Designing a minibinder for an ArsR family regulator

The target is a DNA-binding ArsR family transcriptional regulator from Micrococcales: MTMQPDLRDQELEAPLDEAAAIAPAAALFHALSEPTRLLILQHLFSGEHRVRELTEHLGLAQSTVSAHLACLRDCGLVRSRAEGRASMFSLVDPDRLTALFAVTEGLLAATGSAVTLCTHLTQQNQTEQDRTEQDRTEQNRAEQDQTEQERSA

The starting binder has 71 residues: QFNGFKNKKEAAYYLFEKFIKNGGDVDDELAELMLKVLKEVIDDDDDDDYDEDDLFLKIYDEYKEYLKKLQ

Folding the sequences together gives this model.
């Protein structure tokens, strides 16, 4: 009877396919349910960070931050790259994460909670205002930009 | 002495298995235990330049590659 593999596949597909189909979404929301991981994501909107920089910002143990980053990477929210002996972490899709955070803020506001998740939009606006006010210091910015390009390269 | 494990790396992999099964949840106590075990895996004979930030992630990435080979 050649139908045994098909029956086995049907049993696996029916109950496992339903759970498996939503498992990546469950993992994503689980990762986002931890306040520390939300704070890590907020910091990463400003750019790549090594683990030590995140521990300094958060005041947490290195192993705790590394475990959080592993969780965020496993569910696809952040990625890492090697730089020397350090791992540099960045957001996989900052635009989609921003959109998710913005919708979340809206849902919370509709129920009476004023929560700012998109702190990078406030920081971005402040940075643009500072750049406009500092037009007359372009010479100093040129030196800083040159230094930043060397670090980024 | 690793609570019944044959070697230090086996103990680290056991902890990472639990970490994954818990959805990446870790309290500070578990994270510190994992770090202590991971330092024993590298131990005194290894690279002095190693950043402790990278130790957790380095061994974790090795574990993830080990899992791929089991498939």
């Amino acid at each position: 009877m050649t139908m045994q593999p098909d029956l086995r596949d049907q049993e696996l597909e029916a109950p496992l396919d339903e759970a498996a189909a939503i498992a990546p979404a469950a993992a994503l929301f689980h990762a986002l349910s931890e306040p520390t991981r939300l704070l890590i994501l907020q910091h990463l909107f400003s750019g790549e960070h090594r683990v030590r920089e995140l521990t300094e910002h958060l005041g947490l143990a290195q192993s705790t931050v590394s475990a959080h980053l592993a969780c965020l990477r496993d569910c696809g929210l952040v990625r890492s790259r090697a730089e020397g002996r350090a791992s540099m972490f960045s957001l996989v899709d900052p635009d989609r994460l921003t959109a998710l955070f913005a919708v979340t803020e809206g849902l919370l506001a509709a129920t009476g909670s004023a929560v700012t998740l998109c702190t990078h939009l406030t920081q971005q606006n402040q940075t643009e205002q500072d750049r406009t006010e500092q037009d007359r210091t372009e010479q100093n910015r040129a030196e800083q930009d040159q230094t930043e390009q060397e670090r980024s390269a | 002495q690793f609570n019944g494990f044959k070697n230090k790396k086996e103990a680290a992999y056991y902890l990472f298995e639990k970490f994954i099964k818990n959805g990446g949840d870790v309290d500070d106590e578990l994270a510190e235990l994992m770090l202590k075990v991971l330092k024993e895996v590298i131990d005194d004979d290894d690279d002095d330049d190693y950043d402790e930030d990278d130790l957790f992630l380095k061994i974790y990435d090795e574990y993830k590659e080990y899992l791929k080979k089991l498939q």

The target's site is mostly helical. Small residues such as Ser66, Ala67 and Ala70 lie near charged Arg73 and Asp74, while strands supply Ala86, Ser87 and Phe89. The structures and binding effects below, however plausible, are computed rather than measured. Each trial makes replacements in the best binder so far, the working design, and is compared with it.

How is affinity affected by changing phenylalanine 19 to glutamate, tyrosine 50 to tryptophan, phenylalanine 56 to methionine and leucine 57 to methionine? It is predicted to fall sharply, and the binder has no reliable placement. Phe19 had covered the target's Ala67 and Ala70, a nonpolar patch that may suit a charge poorly.

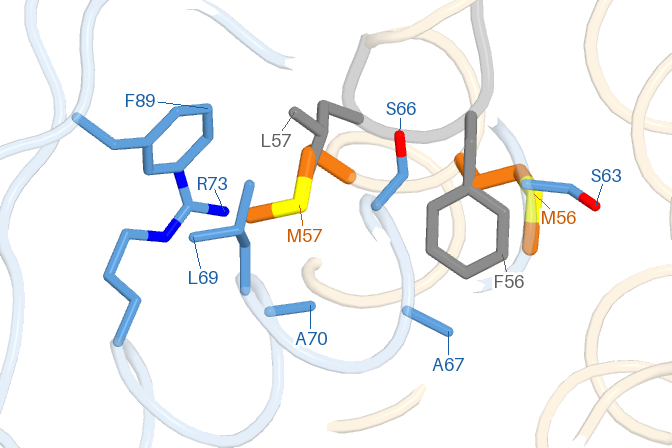
Leucine 57 and phenylalanine 56 to methionine near the target's Ser66 and Phe89, with old side chains gray, new ones orange and target residues blue. Only one of the repeated predictions is pictured each time, with dashes for its possible hydrogen bonds; the text goes by what most predictions agree on, which may be fewer bonds.

What would you expect from glutamate 52 to aspartate, in the third helix? Expect roughly unchanged binding. A backbone hydrogen bond to the target's Gln62 disappears, and the binder's Ala31 loses contacts while its Leu57 gains one. The working design stays.

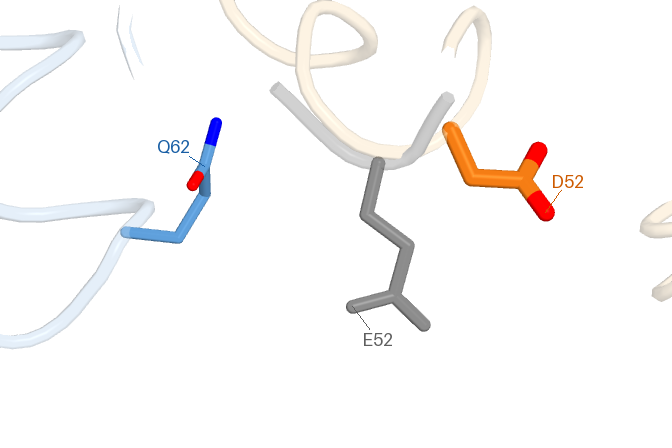
Glutamate 52 to aspartate beside the target's Gln62.

What's the verdict on aspartate 47 to serine, aspartate 53 to threonine and phenylalanine 56 to methionine? Unfavourable, with much weaker predicted binding and an uncertain complex. Asp47 had no lasting contact, so suspicion falls on Asp53, against the target's Val51 and Gln62, and Phe56, against its Ser66 and Ala67.

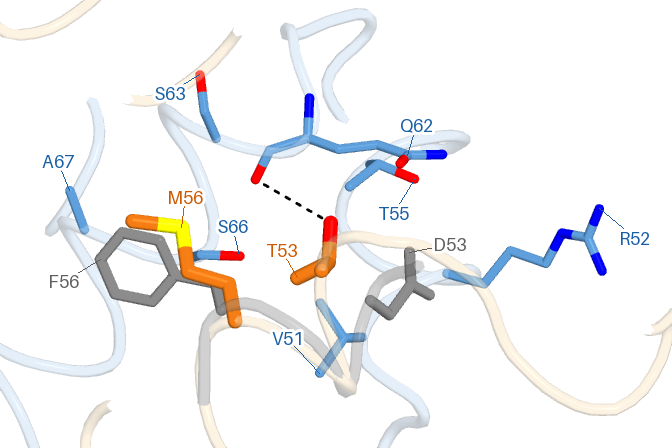
Aspartate 53 to threonine and phenylalanine 56 to methionine near the target's Val51, Gln62 and Ser66.

Does changing phenylalanine 19 to methionine, asparagine 22 to aspartate and glutamate 52 to arginine loosen the binder's hold? Yes, the modelled hold is reduced. Met19 keeps the target's Ala67 but loses Ala70, and Arg52 lacks the backbone bond to the target's Gln62. Position 22 only grazes the target either way.

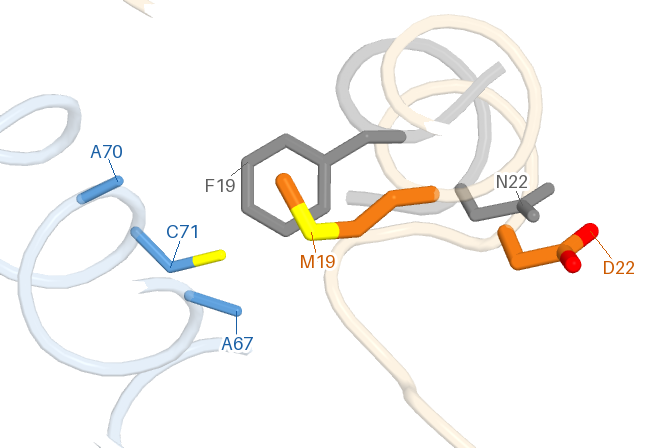
Phenylalanine 19 to methionine and asparagine 22 to aspartate, with the target's Ala67, Ala70 and Cys71.

Should I prioritize phenylalanine 19 to tyrosine, aspartate 25 to tryptophan, glutamate 52 to threonine and aspartate 53 to histidine? No, predicted binding drops steeply, leaving no dependable structure. Among other losses, tryptophan cannot reproduce the salt bridge from the binder's loop residue Asp25 to the target's Arg37.

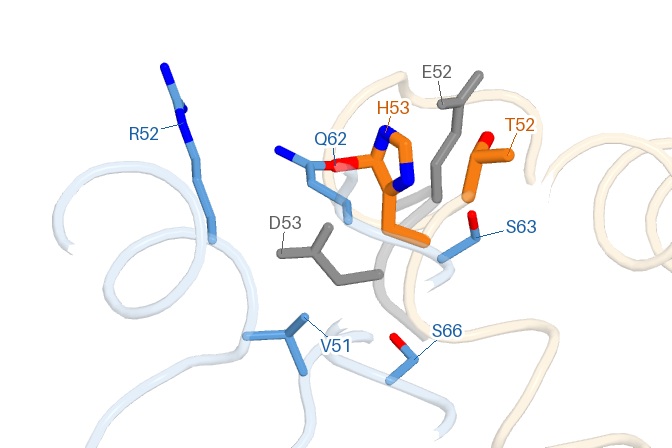
Aspartate 53 to histidine and glutamate 52 to threonine near the target's Val51, Arg52 and Gln62.

Keep or cut aspartate 25 to asparagine, aspartate 51 to alanine and phenylalanine 56 to histidine? Cut; computed binding is far worse, and the placement is unresolved. The aspartates had paired with the target's Arg37 and Arg52 respectively, so losing both charges may contribute.

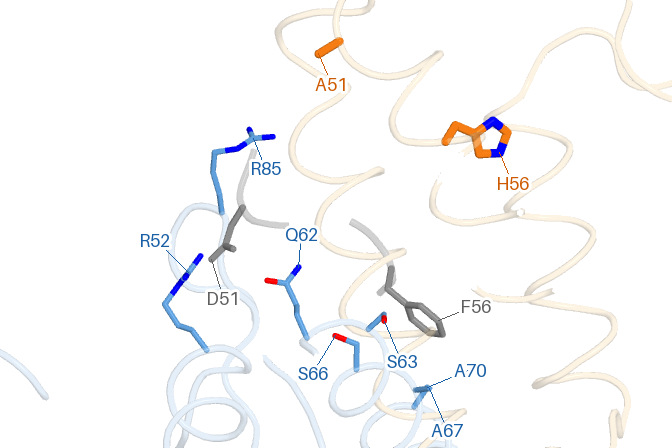
Aspartate 51 to alanine and phenylalanine 56 to histidine, overlaid on the earlier complex near the target's Arg52 and Ser66.

How does affinity respond to aspartate 49 to arginine, aspartate 51 to alanine and aspartate 61 to glutamate? It is predicted to plunge, with no trustworthy arrangement. The binder's loop loses its partner for the target's Arg52 and gains a positive charge near the target's Arg85, which may repel it. Asp61 had paired with the target's Arg73.

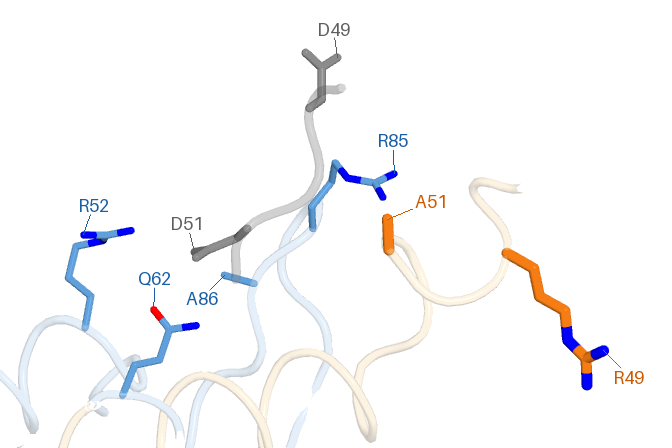
Aspartate 51 to alanine and aspartate 49 to arginine, overlaid on the earlier complex near the target's Arg52 and Arg85.

What would you expect from glycine 23 to alanine, aspartate 49 to tryptophan, glutamate 52 to aspartate and tyrosine 60 to methionine? Expect much weaker binding, with the fit left uncertain. Asp52 was neutral alone, which points to the others. Methionine lacks the hydroxyl with which Tyr60 could bond to the target's Asp74, and alanine may strain the loop where Gly23 bonded to the target's His30.

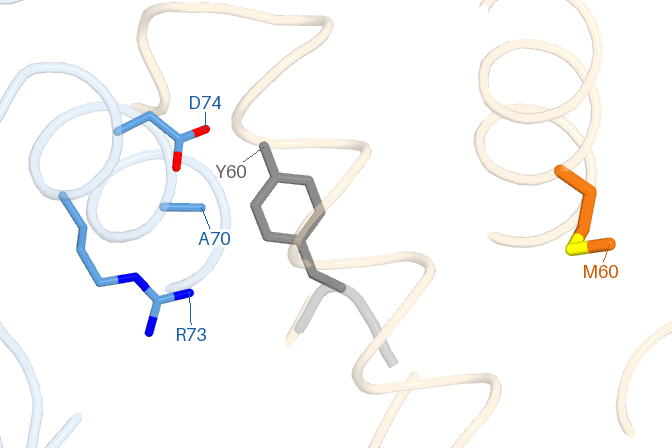
Tyrosine 60 to methionine, overlaid on the earlier complex near the target's Ala70, Arg73 and Asp74.

What's the verdict on phenylalanine 19 to methionine alone? Unfavourable, with weaker predicted binding. The ring in the first helix had rested on the target's Ala67 and Ala70, whereas methionine only brushes Ala67. A broad nonpolar face seems to cover these small side chains better than a flexible chain does.

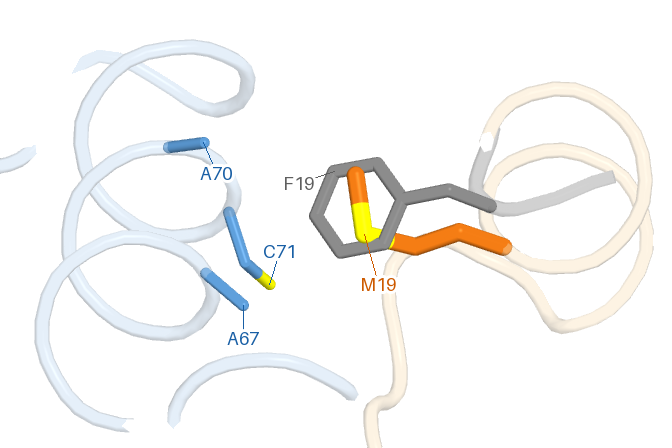
Phenylalanine 19 to methionine beside the target's Ala67, Ala70 and Cys71.

Does changing tyrosine 50 to proline, glutamate 52 to methionine and phenylalanine 56 to glutamate reduce the hold? Yes, greatly in the prediction, which finds no settled position. Glutamate puts a charge where a ring met the target's Ser66 and Ala67, and proline restricts the binder's loop. Either could be costly.

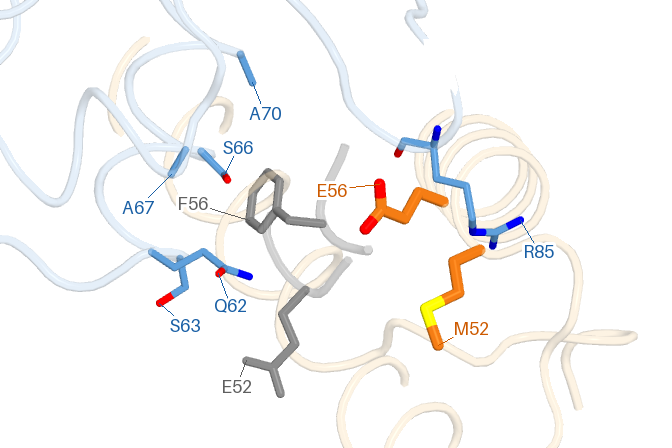
Phenylalanine 56 to glutamate and glutamate 52 to methionine, overlaid on the earlier complex near the target's Gln62, Ser66 and Ala67.

Should I prioritize aspartate 28 to serine, glutamate 52 to phenylalanine, aspartate 54 to valine and phenylalanine 56 to leucine? No, modelled binding falls a long way, and the geometry is unreliable. Asp28 had hydrogen-bonded to the target's Thr64, and Asp54 to the backbone of its Ala86 and Ser87, which valine's side chain cannot do.

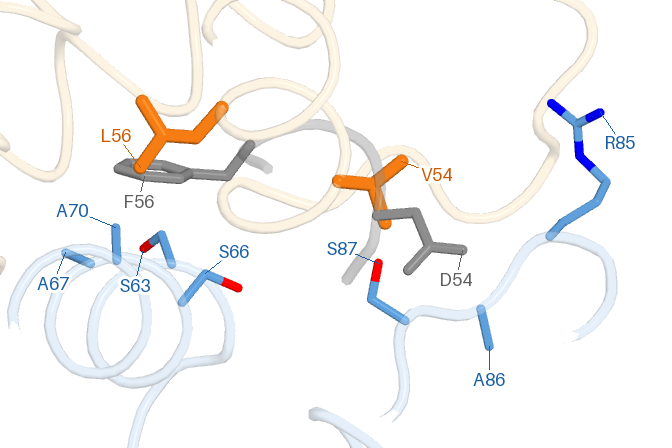
Aspartate 54 to valine and phenylalanine 56 to leucine, overlaid on the earlier complex near the target's Ser66, Ala86 and Ser87.

What's your call on glycine 24 to glutamate, aspartate 28 to alanine, glutamate 52 to glutamine and aspartate 53 to leucine? Cut; predicted binding is much worse, without a credible complex. The side chains that bonded to the target's Thr64 and Arg52 backbone are gone, but no single replacement can be blamed.

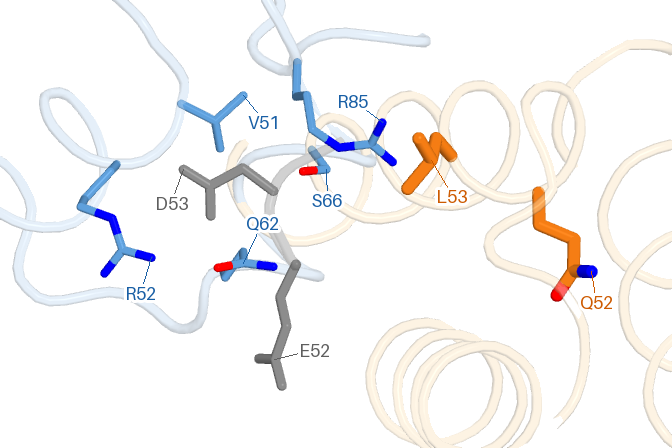
Aspartate 53 to leucine and glutamate 52 to glutamine, overlaid on the earlier complex near the target's Val51, Arg52 and Gln62.

How does glutamate 32 to alanine change affinity? It is predicted to stay about the same. This second-helix glutamate only skimmed the target's Ala61 and Ser63, so there was apparently little to lose. The working design keeps Glu32.

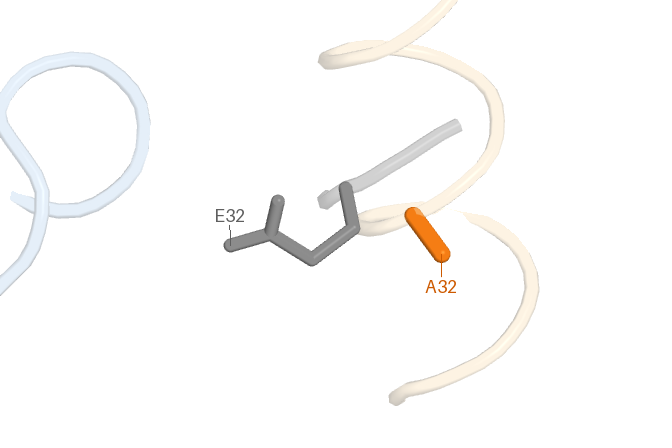
Glutamate 32 to alanine, with the old binder overlaid on the new complex and no target residue close enough to draw.

What would you expect from tyrosine 50 to glutamate, glutamate 52 to phenylalanine and phenylalanine 56 to tyrosine? Expect weaker binding and a doubtful placement. Tyrosine adds a hydroxyl to the ring that met the target's Ser66 and Ala67, but its effect cannot be separated from the others.

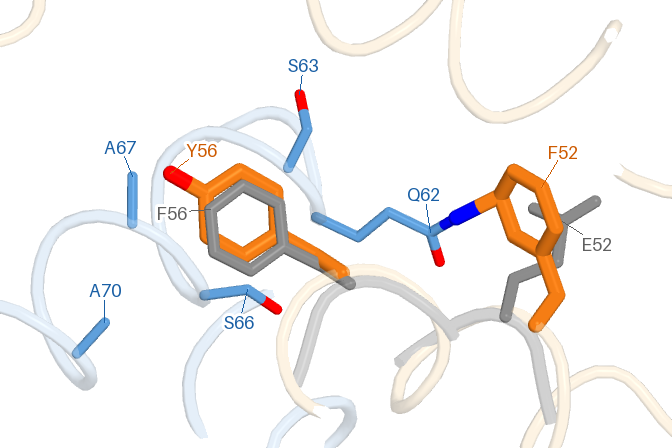
Phenylalanine 56 to tyrosine and glutamate 52 to phenylalanine near the target's Gln62, Ser66 and Ala67.

What's the verdict on aspartate 53 to alanine? Favourable: predicted binding improves, and this becomes the working design. Alanine gives up the hydrogen bond to the target's Arg52 backbone but still touches its Val51 and Gln62. The binder's backbone here now bonds to Gln62 as well as Ser66. A small, uncharged residue may sit more easily in this spot, consistent with the poor showing of variants carrying threonine, histidine or leucine, though those had other replacements too.

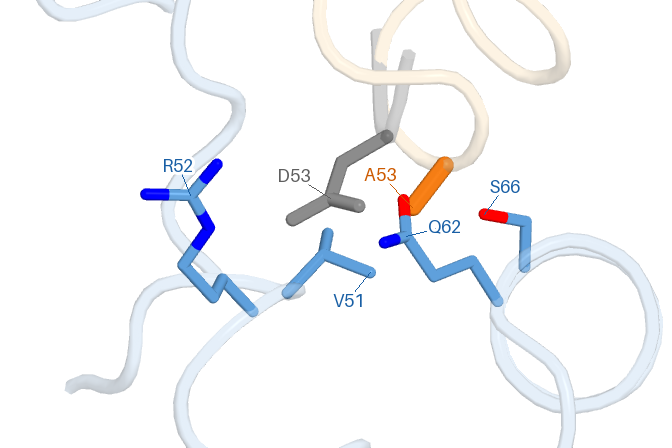
Aspartate 53 to alanine among the target's Val51, Arg52, Gln62 and Ser66.

Does changing lysine 6 to glutamate, leucine 35 to phenylalanine and leucine 57 to phenylalanine reduce the hold? No, the modelled hold becomes firmer, and all three enter the working design. Phe35 extends from the target's Ser63 to its Gln62 and Ser66. Phe57 keeps the target's Ser66 and Phe89 and adds Leu69, Ala70 and Arg73, while position 6 makes no lasting contact. The rings' wider coverage plausibly outweighs the backbone bonds lost at binder positions 52 and 53, though neither ring is tested alone.

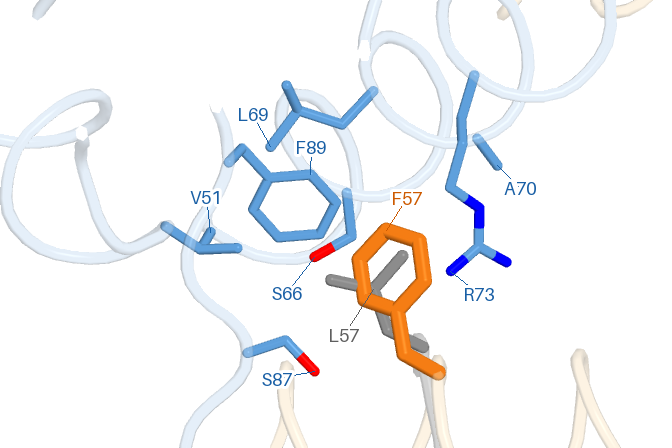
Leucine 57 to phenylalanine among the target's Ser66, Leu69, Ala70, Arg73 and Phe89.

Should I prioritize isoleucine 20 to valine, leucine 33 to lysine, aspartate 47 to tyrosine and glutamate 52 to aspartate? Yes, predicted binding rises, and all four are carried forward. Their own contacts don't explain this, since only position 52 even grazes the target. Elsewhere, Phe19 reaches the target's Cys71 and Ala53 regains its backbone bond to the target's Gln62, while Asp25 loses its salt bridge.

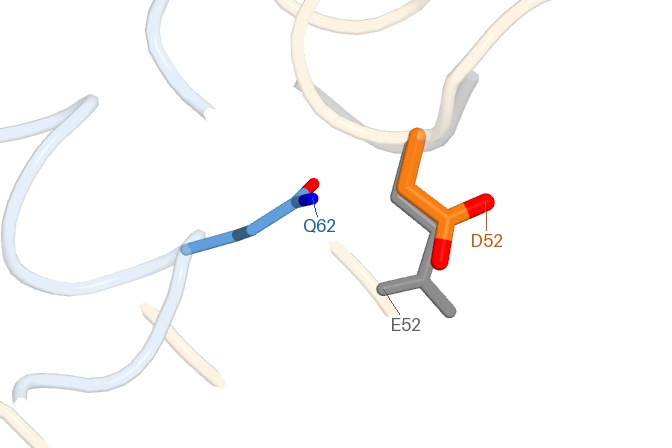
Glutamate 52 to aspartate near the target's Gln62.

Keep or cut aspartate 28 to histidine, alanine 31 to aspartate, aspartate 49 to asparagine and tyrosine 60 to histidine? Cut; computed binding worsens greatly, and the arrangement is unclear. Aspartate may crowd the spot where Ala31 met the target's Ser63, and the histidines may miss the hydrogen bonds to the target's Thr64 and Asp74.

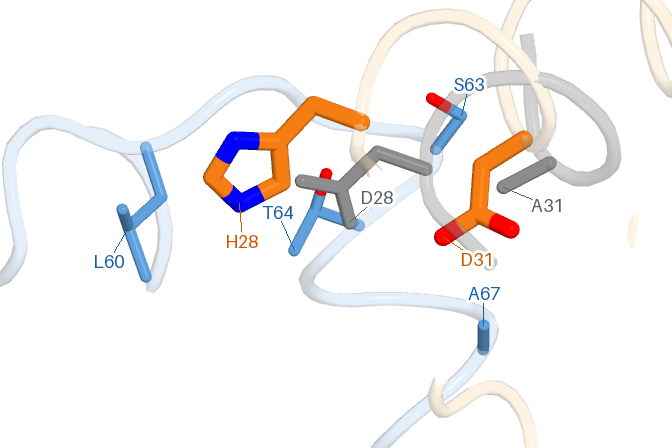
Alanine 31 to aspartate and aspartate 28 to histidine near the target's Ser63, Thr64 and Ala67.

The best design overall is the working design completed by Val20, Lys33, Tyr47 and Asp52. It has a confidently modelled interface and far better predicted binding than the start: QFNGFENKKEAAYYLFEKFVKNGGDVDDELAEKMFKVLKEVIDDDDYDDYDDADLFFKIYDEYKEYLKKLQ

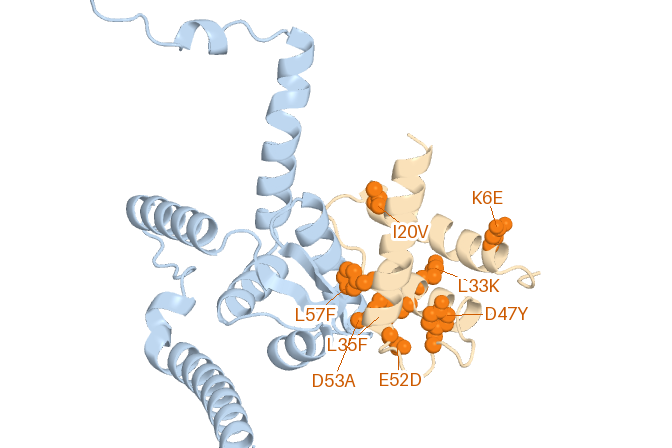
The final complex, with the target pale blue, the binder pale orange and side chains that differ from the start as orange spheres.

For this target, the predictions favor broad nonpolar coverage of the helix from Gln62 to Arg73, supplied by phenylalanines at binder positions 19, 35, 56 and 57, with small alanines at 31 and 53. Single replacements directly support only Phe19 and Ala53.

Around that core, they favor complementary polar groups. The binder's Asp51, Asp61 and Lys64 pair with the target's Arg52, Arg73 and Asp74 respectively. Its Asp25, Asp28, Asp54 and Tyr60 hydrogen-bond to the target's His30, Thr64, Ser87 backbone and Asp74. The models argue against methionine at binder position 19. Less certainly, because the replacements came in groups, they discourage charges at 19, 31 or 56, bulk at 53, and removing several polar partners at once.